# Fitting an antibody to a UbiC transcription regulator-associated domain

An antibody at this site must cover exposed aromatic and aliphatic side chains while accommodating the charged groups around them. Burying nonpolar surface is usually favorable, but burying a charge without a partner is costly. The target is a UbiC transcription regulator-associated domain-containing protein from Planotetraspora silvatica. All structures and outcomes here come from computation, and none has been measured.

Target sequence: MQRENVFWADDDPVQRVTTYIPWTIAKGTGLLKDEVPHQYGIHGVFEDKGHTMKHIREEISARMPRAEETQHLRLPPGVPVIDVWHTSVDQDGQPYEVTRFVMRADMTGLLYDVPVE

Starting antibody Fv: VH: DVQLQESGPSLVKPSQTLSLTCSVTGDSITNEKWSWIRKFPGNRLEYMGYVYNEEDIEYNPSLKSRISITRDTSKNQYYLDLNSVTTEDTATYYCANHMLEYWGQGTLVTVSA VL: DIVLTQSPATLSVTPGNSVSLSCRASQSVQIAFHWYQQKSHESPRLLIKFARYRDSGIPSRFSGSGSGTDFTLSINSVETEDFGMYFCQQFDLSPWTFGGGTKLEIK

Modelled complex:
């Protein structure tokens, strides 16, 4: 399954989110429906299918936007995007959910608060 | 289990329309994007496009003037129509889900006079 | 279009030996990249997804690495059932494209 969504802050599109979920996981769930993904209900869907999050890999880059991204995000000239590939990996090493975030760098940022054991 | 099966003619004459059916069993086609891919002699693969619904369809630009991909949810089938074929359209045609996780067995279509 | 260039075109190997297959993209596709296996008279089979993750049921002797433009499929201790064609694929930019394939054959 692959789905795209655009997220808005008031009247400004601020990020484009593409979610990839294996068909065997997505079928028979609400994730297949043509609607905006619900925030944290997705987490329970994966656990009900036997996929417990073991670790997350995030690959972050900054780049100039592609033409279609400039159009979809209404980017002013010279504004870069933050491109994040988020992979959720289960107890068996399976990537059960991959999400790509393409965000306007002038209106978004990343905050990490990482606990230390 | 989801299974996909291509069906249609194995021989098509030049200038005609190549029409194929993909029958999907084991799940509904309604909530997924469904693709066509072809493999030419010489092992070159080409992604042809996908259908989701009437407003979410995408075609390879190289085929855009000749290709139509449609679906019939009541029959749980989706279709490929490729117009004005030439011998260069001879290939094995595969149906698959959008992310190419599940493939049909493929059907060889020969375009010959 | 993003061009994927696979090398070598043919790779001859004795079973038990290890091999690496290369795929290069004409521009970055980051991790929007899969590897497929196709044996004679079969459909393509998804092997490695998002450049590095084995699909379910794929033996651990298969591994993938790379990000961006340079990708590698490795097969440790090749088995007789591994002979066939291997294709890379990108899904970052439309139209989605495949590499020309690498034929893995017995030496």
């Amino acid at each position: 399954m692959q789905r795209e969504n655009v997220f808005w802050a008031d009247d400004d599109p601020v990020q484009r989110v593409t979610t990839y979920i294996p068909w065997t996981i997505a079928k028979g769930t609400g994730l297949l429906k043509d609607e905006v993904p619900h925030q944290y209900g997705i987490h329970g869907v994966f656990e009900d299918k036997g996929h417990t999050m073991k670790h997350i890999r995030e690959e972050i880059s900054a780049r100039m936007p592609r033409a279609e991204e400039t159009q979809h995000l209404r980017l002013p000239p010279g504004v870069p995007v933050i491109d994040v590939w988020h992979t959720s990996v289960d107890q068996d090493g399976q990537p059960y959910e991959v999400t790509r975030f393409v965000m306007r760098a002038d209106m978004t940022g990343l905050l990490y608060d990482v606990p230390v054991e | 289990d989801v299974q996909l099966q291509e069906s249609g003619p194995s021989l098509v004459k030049p200038s005609q329309t190549l029409s194929l059916t993909c029958s999907v069993t084991g799940d509904s086609i309604t909530n997924e994007k469904w693709s066509w891919i072809r493999k030419f002699p010489g092992n070159r693969l080409e992604y042809m496009g996908y259908v989701y619904n009437e407003e979410d369809i995408e075609y390879n630009p190289s085929l855009k003037s000749r290709i139509s991909i449609t679906r019939d949810t009541s029959k749980n089938q989706y279709y490929l129509d490729l117009n004005s074929v030439t011998t260069e359209d001879t290939a094995t045609y595969y149906c698959a889900n959008h992310m190419l996780e599940y493939w049909g067995q493929g059907t060889l279509v020969t375009v010959s006079a | 279009d993003i061009v994927l260039t696979q090398s070598p075109a043919t790779l001859s190997v004795t079973p038990g030996n290890s091999v690496s297959l290369s795929c290069r993209a004409s521009q970055s596709v980051q991790i929007a990249f899969h590897w497929y296996q196709q044996k004679s008279h079969e459909s393509p089979r998804l092997l490695i997804k998002f450049a590095r993750y084995r699909d379910s049921g794929i033996p651990s002797r298969f591994s993938g690495s790379g990000s961006g433009t340079d990708f590698t499929l490795s097969i440790n201790s090749v088995e007789t059932e591994d002979f066939g064609m291997y294709f890379c694929q990108q899904f970052d930019l439309s139209p989605w494209t495949f590499g020309g394939g690498t034929k893995l054959e017995i030496k």

Antibody residues are marked VH or VL and numbered sequentially along each chain. Unmarked residues belong to the target. Each mutant is compared with the parent, the best design so far.

## The VL loops and the target's strands

What does VH p.Asn31Phe + p.Lys33Leu with VL p.Phe50Tyr + p.Arg52Ser do? In the parent, VH Asn31 touches Leu32 and VH Lys33 hydrogen-bonds to Gln2. VL Phe50 contacts Tyr20, Trp85 and Val98, while VL Arg52 pairs with Glu59 beside the like-charged Arg57.

The combination is predicted to be neutral and is not kept. VH Phe31 still touches Leu32, VH Leu33 meets Lys33, and VL Tyr50 trades Tyr20 for Pro95. VL Ser52 gives up both a salt bridge and a repulsion, which may cancel.

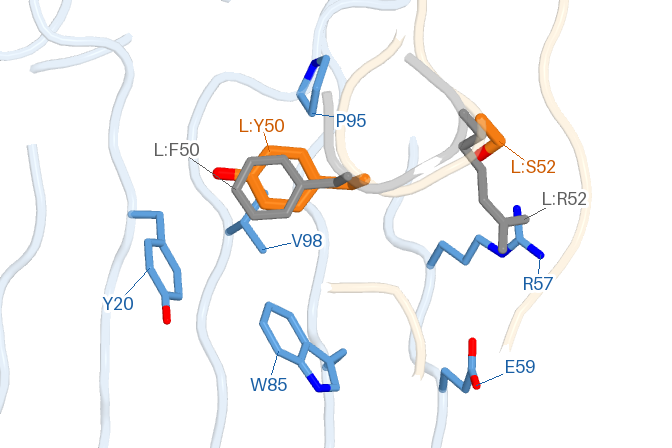
VL p.Phe50Tyr + p.Arg52Ser near Tyr20, Arg57, Glu59 and Trp85, with old side chains gray, new ones orange and target residues blue. The close-ups each come from a single predicted structure, whose polar contacts are dashed; only those that persist from model to model count as bonds in the text.

How does VL p.Gln30Lys + p.Ala32Met fare? Both original residues lie against Trp85, and VL Gln30 also hydrogen-bonds to Ser61 and Asp83.

Predicted affinity is far lower, and no reliable binding arrangement emerges. Crowding at Trp85 or added positive charge near the target's arginines could be responsible.

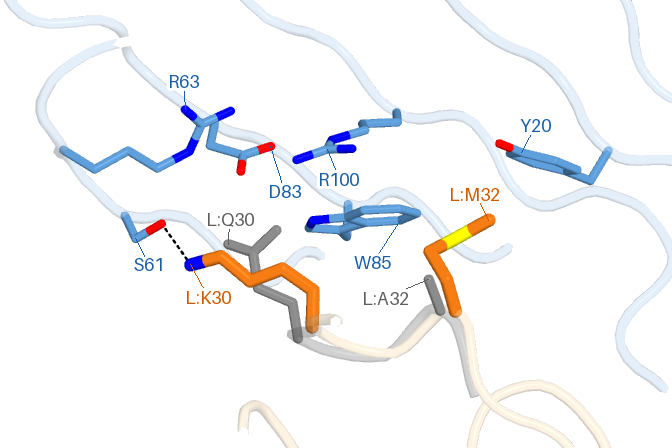
VL p.Gln30Lys + p.Ala32Met near Ser61, Arg63, Asp83 and Trp85.

What follows from VH p.Lys33Glu with VL p.Phe50Leu? These replace the hydrogen-bond donor to Gln2 and the ring against Tyr20, Trp85 and Val98.

The mutant scores below the parent. VH Glu33 pairs with Lys33 and bonds to the Gln2 backbone. VL Leu50 touches Pro95 and Val98 but neither aromatic residue, a plausible source of the loss.

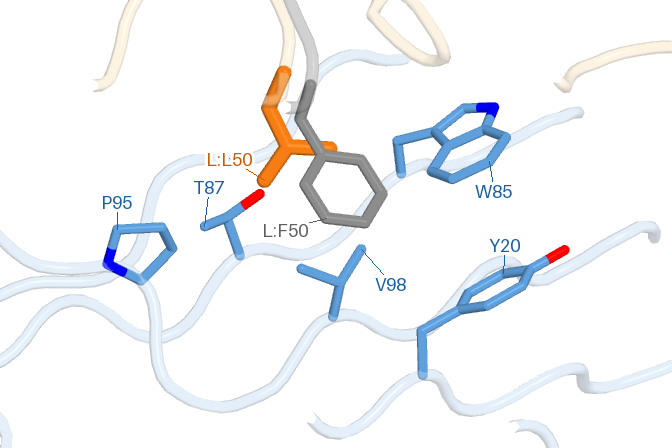
VL p.Phe50Leu among Tyr20, Trp85, Pro95 and Val98.

What about VH p.Asn31Asp with VL p.Gln30Asn + p.Tyr53Glu + p.Asp92Tyr? VH Asn31 touches Leu32, and VL Gln30 contacts Ser61, Asp83 and Trp85. VL Tyr53 covers Thr87, Val89 and Pro95, while VL Asp92 forms salt bridges with Arg66 and Arg100.

A large predicted loss follows, without a dependable model of the complex. Charging a residue on a nonpolar patch and removing an acid between arginines both look costly, but neither is isolated.

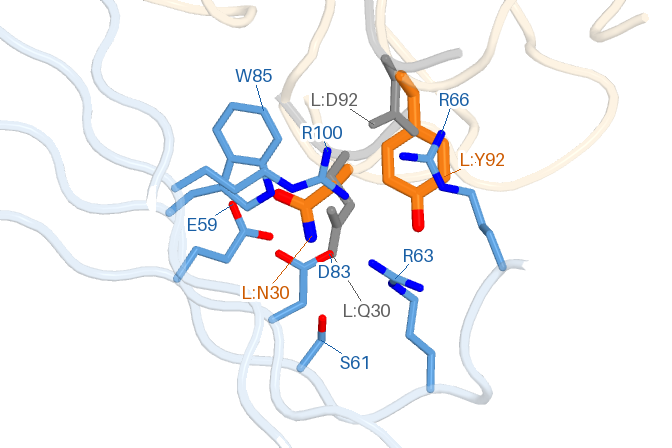
VL p.Gln30Asn + p.Asp92Tyr near Ser61, Arg66, Asp83 and Arg100.

How does the interface respond to VH p.Asn97Tyr + p.Glu101Pro with VL p.Tyr53Ile + p.Phe91Tyr? VH Asn97 grazes Trp23, and VH Glu101 contacts Pro22 and Trp23, bonding to the latter's backbone. VL Tyr53 covers Thr87, Val89 and Pro95, and VL Phe91 meets Tyr20.

This mutant scores far below the parent, and its placement is uncertain. Proline cannot reproduce the glutamate's hydrogen bond and may distort VH CDR3, although any of the changes could contribute.

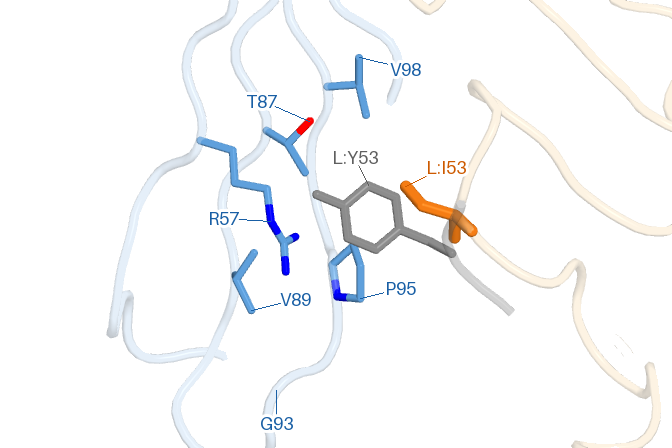
VL p.Tyr53Ile near Thr87, Val89 and Pro95.

What does VL p.Phe50Leu do alone? The original ring spans Tyr20, Trp85 and Val98.

The change is predicted to be deleterious. VL Leu50 retains only Val98, suggesting that a branched side chain cannot replace a broad ring here.

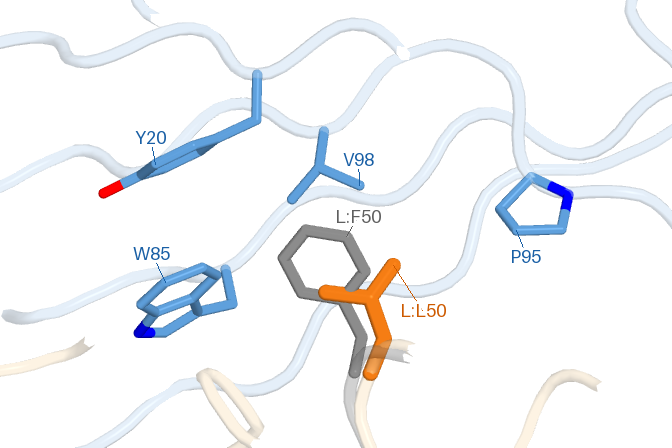
VL p.Phe50Leu beside Tyr20, Trp85 and Val98.

## The target's N-terminus and aromatic patches

And VH p.Lys33Glu alone? The antibody's lysine hydrogen-bonds to Gln2.

Predicted affinity is about unchanged, so the starting design remains the parent. VH Glu33 forms a salt bridge with Lys33, perhaps only offsetting the lost bond. This points to VL p.Phe50Leu as the liability in their earlier pairing.

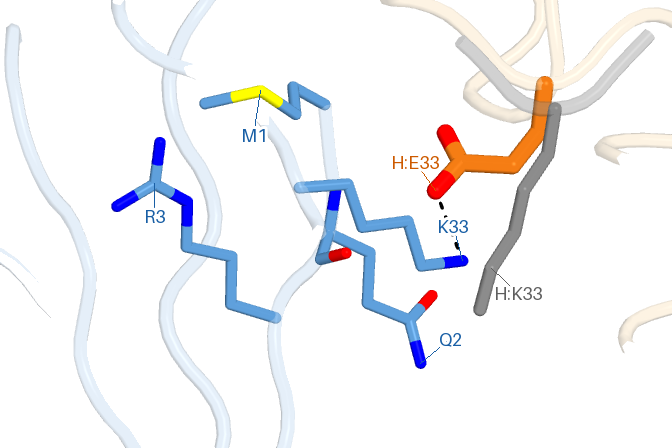
VH p.Lys33Glu near Gln2, Arg3 and Lys33.

What comes of VH p.Met99Leu with VL p.Gln30His? VH Met99 rests on Tyr20, and VL Gln30 contacts Ser61, Asp83 and Trp85.

Predicted affinity is higher, and this mutant becomes the parent. VH Leu99 still meets Tyr20, while VL His30 keeps the Asp83 bond and Trp85 contact but releases Ser61. Less flexible side chains may pay a smaller entropic price for similar contacts, though their contributions cannot be separated.

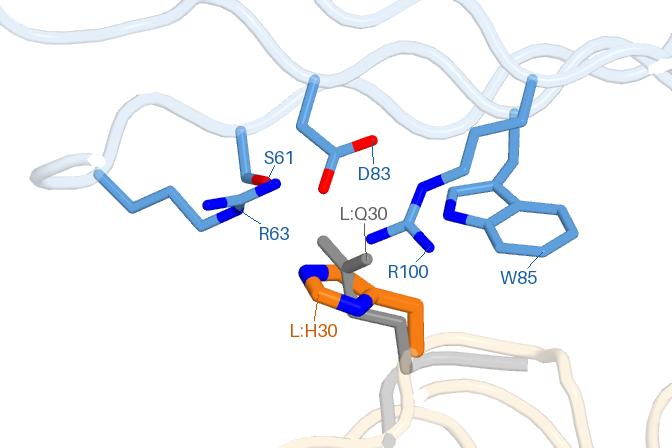
VL p.Gln30His near Ser61, Asp83 and Trp85.

How does VH p.Lys33Glu + p.Tyr52Phe compare? Both original residues now touch Leu32, and VH Lys33 bonds to the Gln2 backbone.

The mutant scores level with the parent and is not kept. Both new residues contact Lys33, the glutamate through a salt bridge, apparently exchanging one set of interactions for a comparable one.

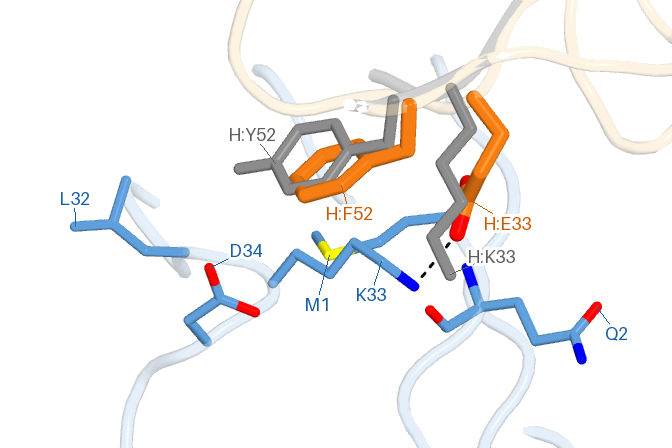
VH p.Lys33Glu + p.Tyr52Phe near Gln2, Leu32 and Lys33.

What happens with VH p.Asn31Glu + p.Lys33Glu + p.Tyr52Phe + p.Asp56Phe? VH Asn31 only brushes Trp23, Leu32 and Lys33, and VH Asp56 has no lasting contact. VH Lys33 and VH Tyr52 touch Leu32, with the lysine also bonding to Gln2.

The result is a predicted gain, and all four changes carry forward. VH Glu31 contacts Trp23, bonds to the backbones of Gly28 and Gly30, and reaches Arg3 through its own backbone. VH Glu33 bonds to the Gln2 backbone and pairs with Arg3 and Lys33. Both phenylalanines lie against Lys33, and VH Phe52 also meets Arg3.

Acids and rings plausibly suit these basic residues, which offer charged tips and nonpolar stems. Since the middle two changes were neutral together, the gain probably requires VH Glu31, VH Phe56 or both.

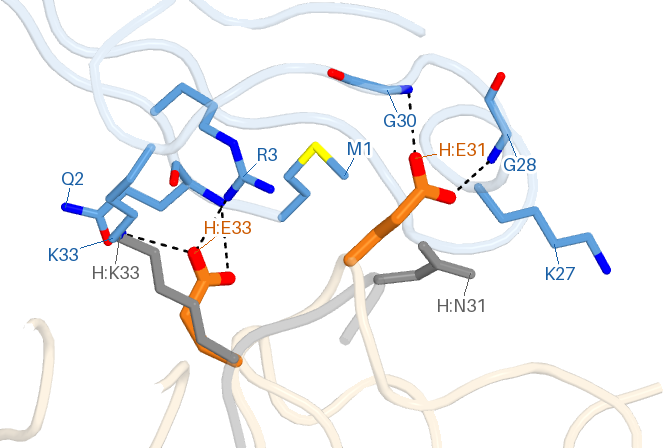
VH p.Asn31Glu + p.Lys33Glu near Gln2, Arg3, Gly28, Gly30 and Lys33.

## Around Trp23 and Tyr20

What is the effect of VH p.Asp27Leu with VL p.Arg54His + p.Asp92Glu + p.Leu93Met? VH Asp27 bonds to Trp23 and pairs with Lys27. VL Arg54 skims Gln94, VL Asp92 pairs with Arg66 and Arg100, and VL Leu93 touches Arg66.

Predicted affinity is much lower. The VL replacements largely preserve their contacts, whereas VH Leu27 merely touches Trp23, and VH Glu31 loses Arg3, Trp23 and Gly28. Disruption of VH CDR1 is the likeliest explanation, though it is not isolated.

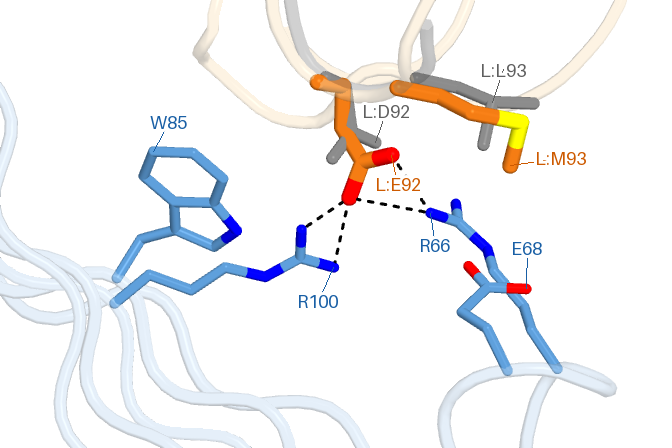
VL p.Asp92Glu + p.Leu93Met near Arg66 and Arg100.

How does VH p.Leu99Phe + p.Glu101Ser behave? VH Leu99 contacts Tyr20, while VH Glu101 touches Pro22 and bonds to the Trp23 backbone.

The pair is predicted to be strongly deleterious. VH Phe99 adds contacts with Met1 and Gln2, but VH Ser101 seems too short to reach the target. VH Glu31 also loses its bonds to Arg3, Gly28 and Gly30.

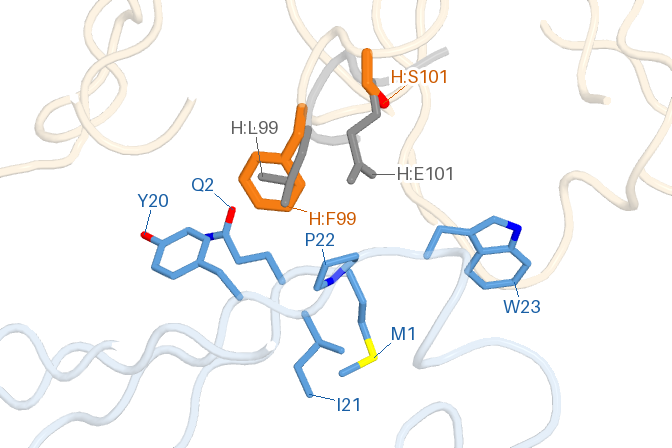
VH p.Leu99Phe + p.Glu101Ser near Gln2, Tyr20, Pro22 and Trp23.

What does VH p.Asp27Tyr + p.Phe52Asn bring? The aspartate engages Trp23 and Lys27, and the phenylalanine covers Arg3 and Lys33.

The mutant scores below the parent. VH Tyr27 touches the same partners without the hydrogen bond or salt bridge, VH Asn52 loses steady contact, and VH Glu31 again loses interactions. Either change could be responsible.

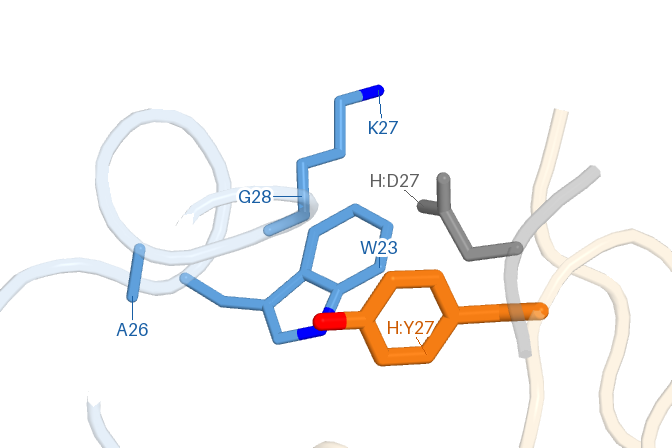
VH p.Asp27Tyr beside Trp23 and Lys27.

What about VH p.Phe52Ser + p.Leu99Met? The ring lies on Arg3 and Lys33, and the leucine on Tyr20.

This is a predicted loss. VH Met99 retains Tyr20, but VH Ser52 makes no persistent contact. Uncovering the basic side chains may be costly, as may undoing the earlier leucine change.

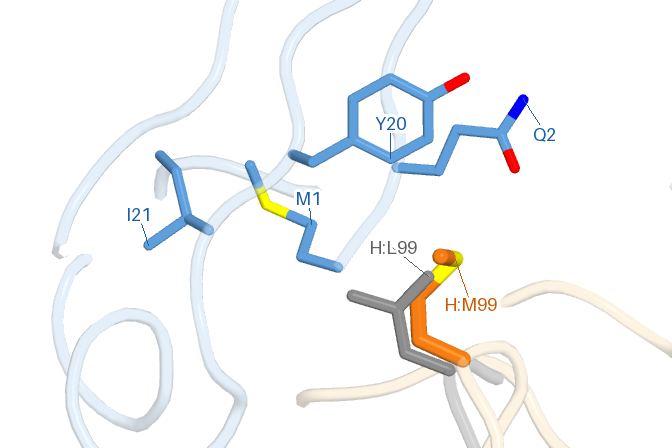
VH p.Leu99Met near Gln2 and Tyr20.

## The surroundings of Gln2

What does VH p.His98Gly do? The histidine lies against Gln2 and hydrogen-bonds to it.

Predicted affinity is lower. Glycine loses those interactions, probably leaving a gap and a looser loop.

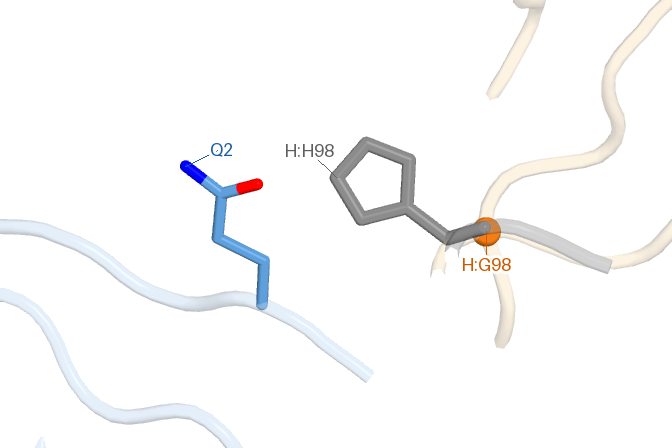
VH p.His98Gly beside Gln2.

How does VH p.Leu99Phe fare alone? The leucine contacts Tyr20.

It scores below the parent. The ring reaches Met1, Gln2 and Tyr20, but VH Glu32 stops resting against Met1, suggesting crowding. The loss is smaller than with VH p.Glu101Ser included, which supports a role for that glutamate.

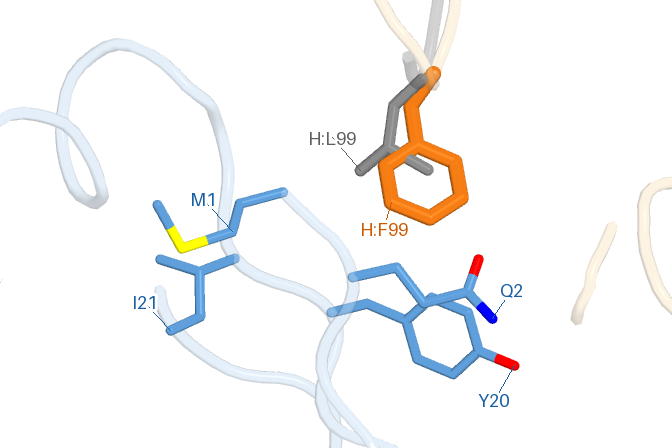
VH p.Leu99Phe among Met1, Gln2 and Tyr20.

What follows from VH p.His98Tyr? The histidine's partner is Gln2, through both packing and a hydrogen bond.

The change is predicted to be beneficial and is carried forward. VH Tyr98 lacks that bond but spans Gln2 and Tyr20, and VH Glu33 gains packing against Gln2. Together with the glycine result, this suggests that filling the space matters more than the bond.

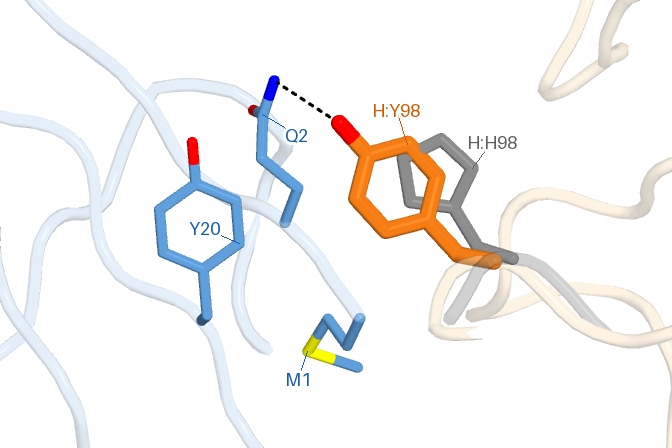
VH p.His98Tyr near Gln2 and Tyr20.

What happens with VH p.Glu33Tyr? The glutamate contacts Gln2, bonds to its backbone, and pairs with Arg3 and Lys33.

Predicted affinity is far lower. VH Tyr33 touches only Leu32, while VH Asp27 loses Trp23 and VH Glu31 loses Arg3. Glutamate was no better than lysine earlier, so the loss may reflect tyrosine's bulk or a network that depends on the acid only in this parent.

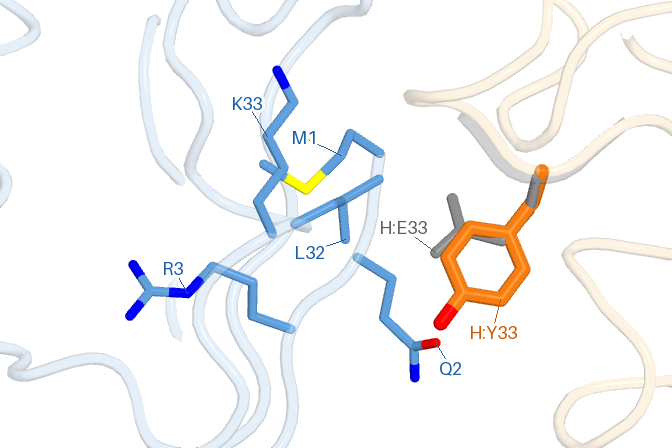
VH p.Glu33Tyr near Gln2, Arg3, Leu32 and Lys33.

## The whole interface

The best design combines VH p.Asn31Glu + p.Lys33Glu + p.Tyr52Phe + p.Asp56Phe + p.His98Tyr + p.Met99Leu with VL p.Gln30His. Its predicted affinity is far higher than that of the starting design, and its interface is modelled with confidence.

Final sequence: VH: DVQLQESGPSLVKPSQTLSLTCSVTGDSITEEEWSWIRKFPGNRLEYMGYVFNEEFIEYNPSLKSRISITRDTSKNQYYLDLNSVTTEDTATYYCANYLLEYWGQGTLVTVSA VL: DIVLTQSPATLSVTPGNSVSLSCRASQSVHIAFHWYQQKSHESPRLLIKFARYRDSGIPSRFSGSGSGTDFTLSINSVETEDFGMYFCQQFDLSPWTFGGGTKLEIK

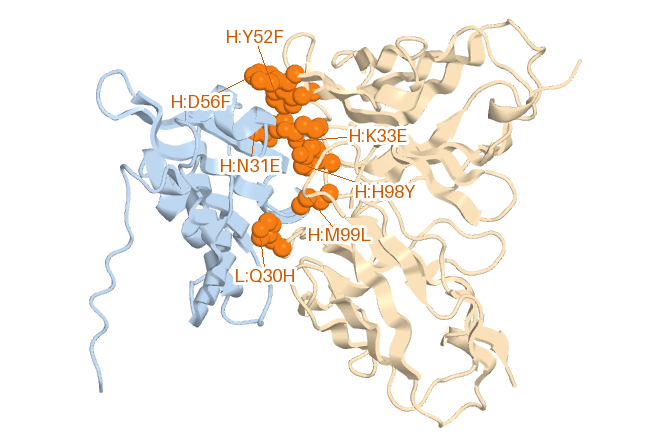
The final complex, with the target pale blue, the antibody pale orange and changed side chains as orange spheres.

The predictions favor acids at VH positions 27, 31 and 33, facing Arg3, Lys27, Lys33 and nearby backbone groups, with rings at VH 52 and 56 against Lys33. Near Gln2 and Tyr20, they favor tyrosine at VH 98 and leucine at VH 99, with glutamate at VH 101 reaching the Trp23 backbone.

On VL, they favor a ring at position 50 and histidine at 30, beside Asp83 and Trp85. Evidence for keeping small VL Ala32, aromatic VL Tyr53 and acidic VL Asp92 is weaker, coming only from combined changes. The predictions disfavor trimming the rings at VH 52, VH 98 and VL 50, stripping acids from the VH network, and introducing phenylalanine at VH 99 or tyrosine at VH 33.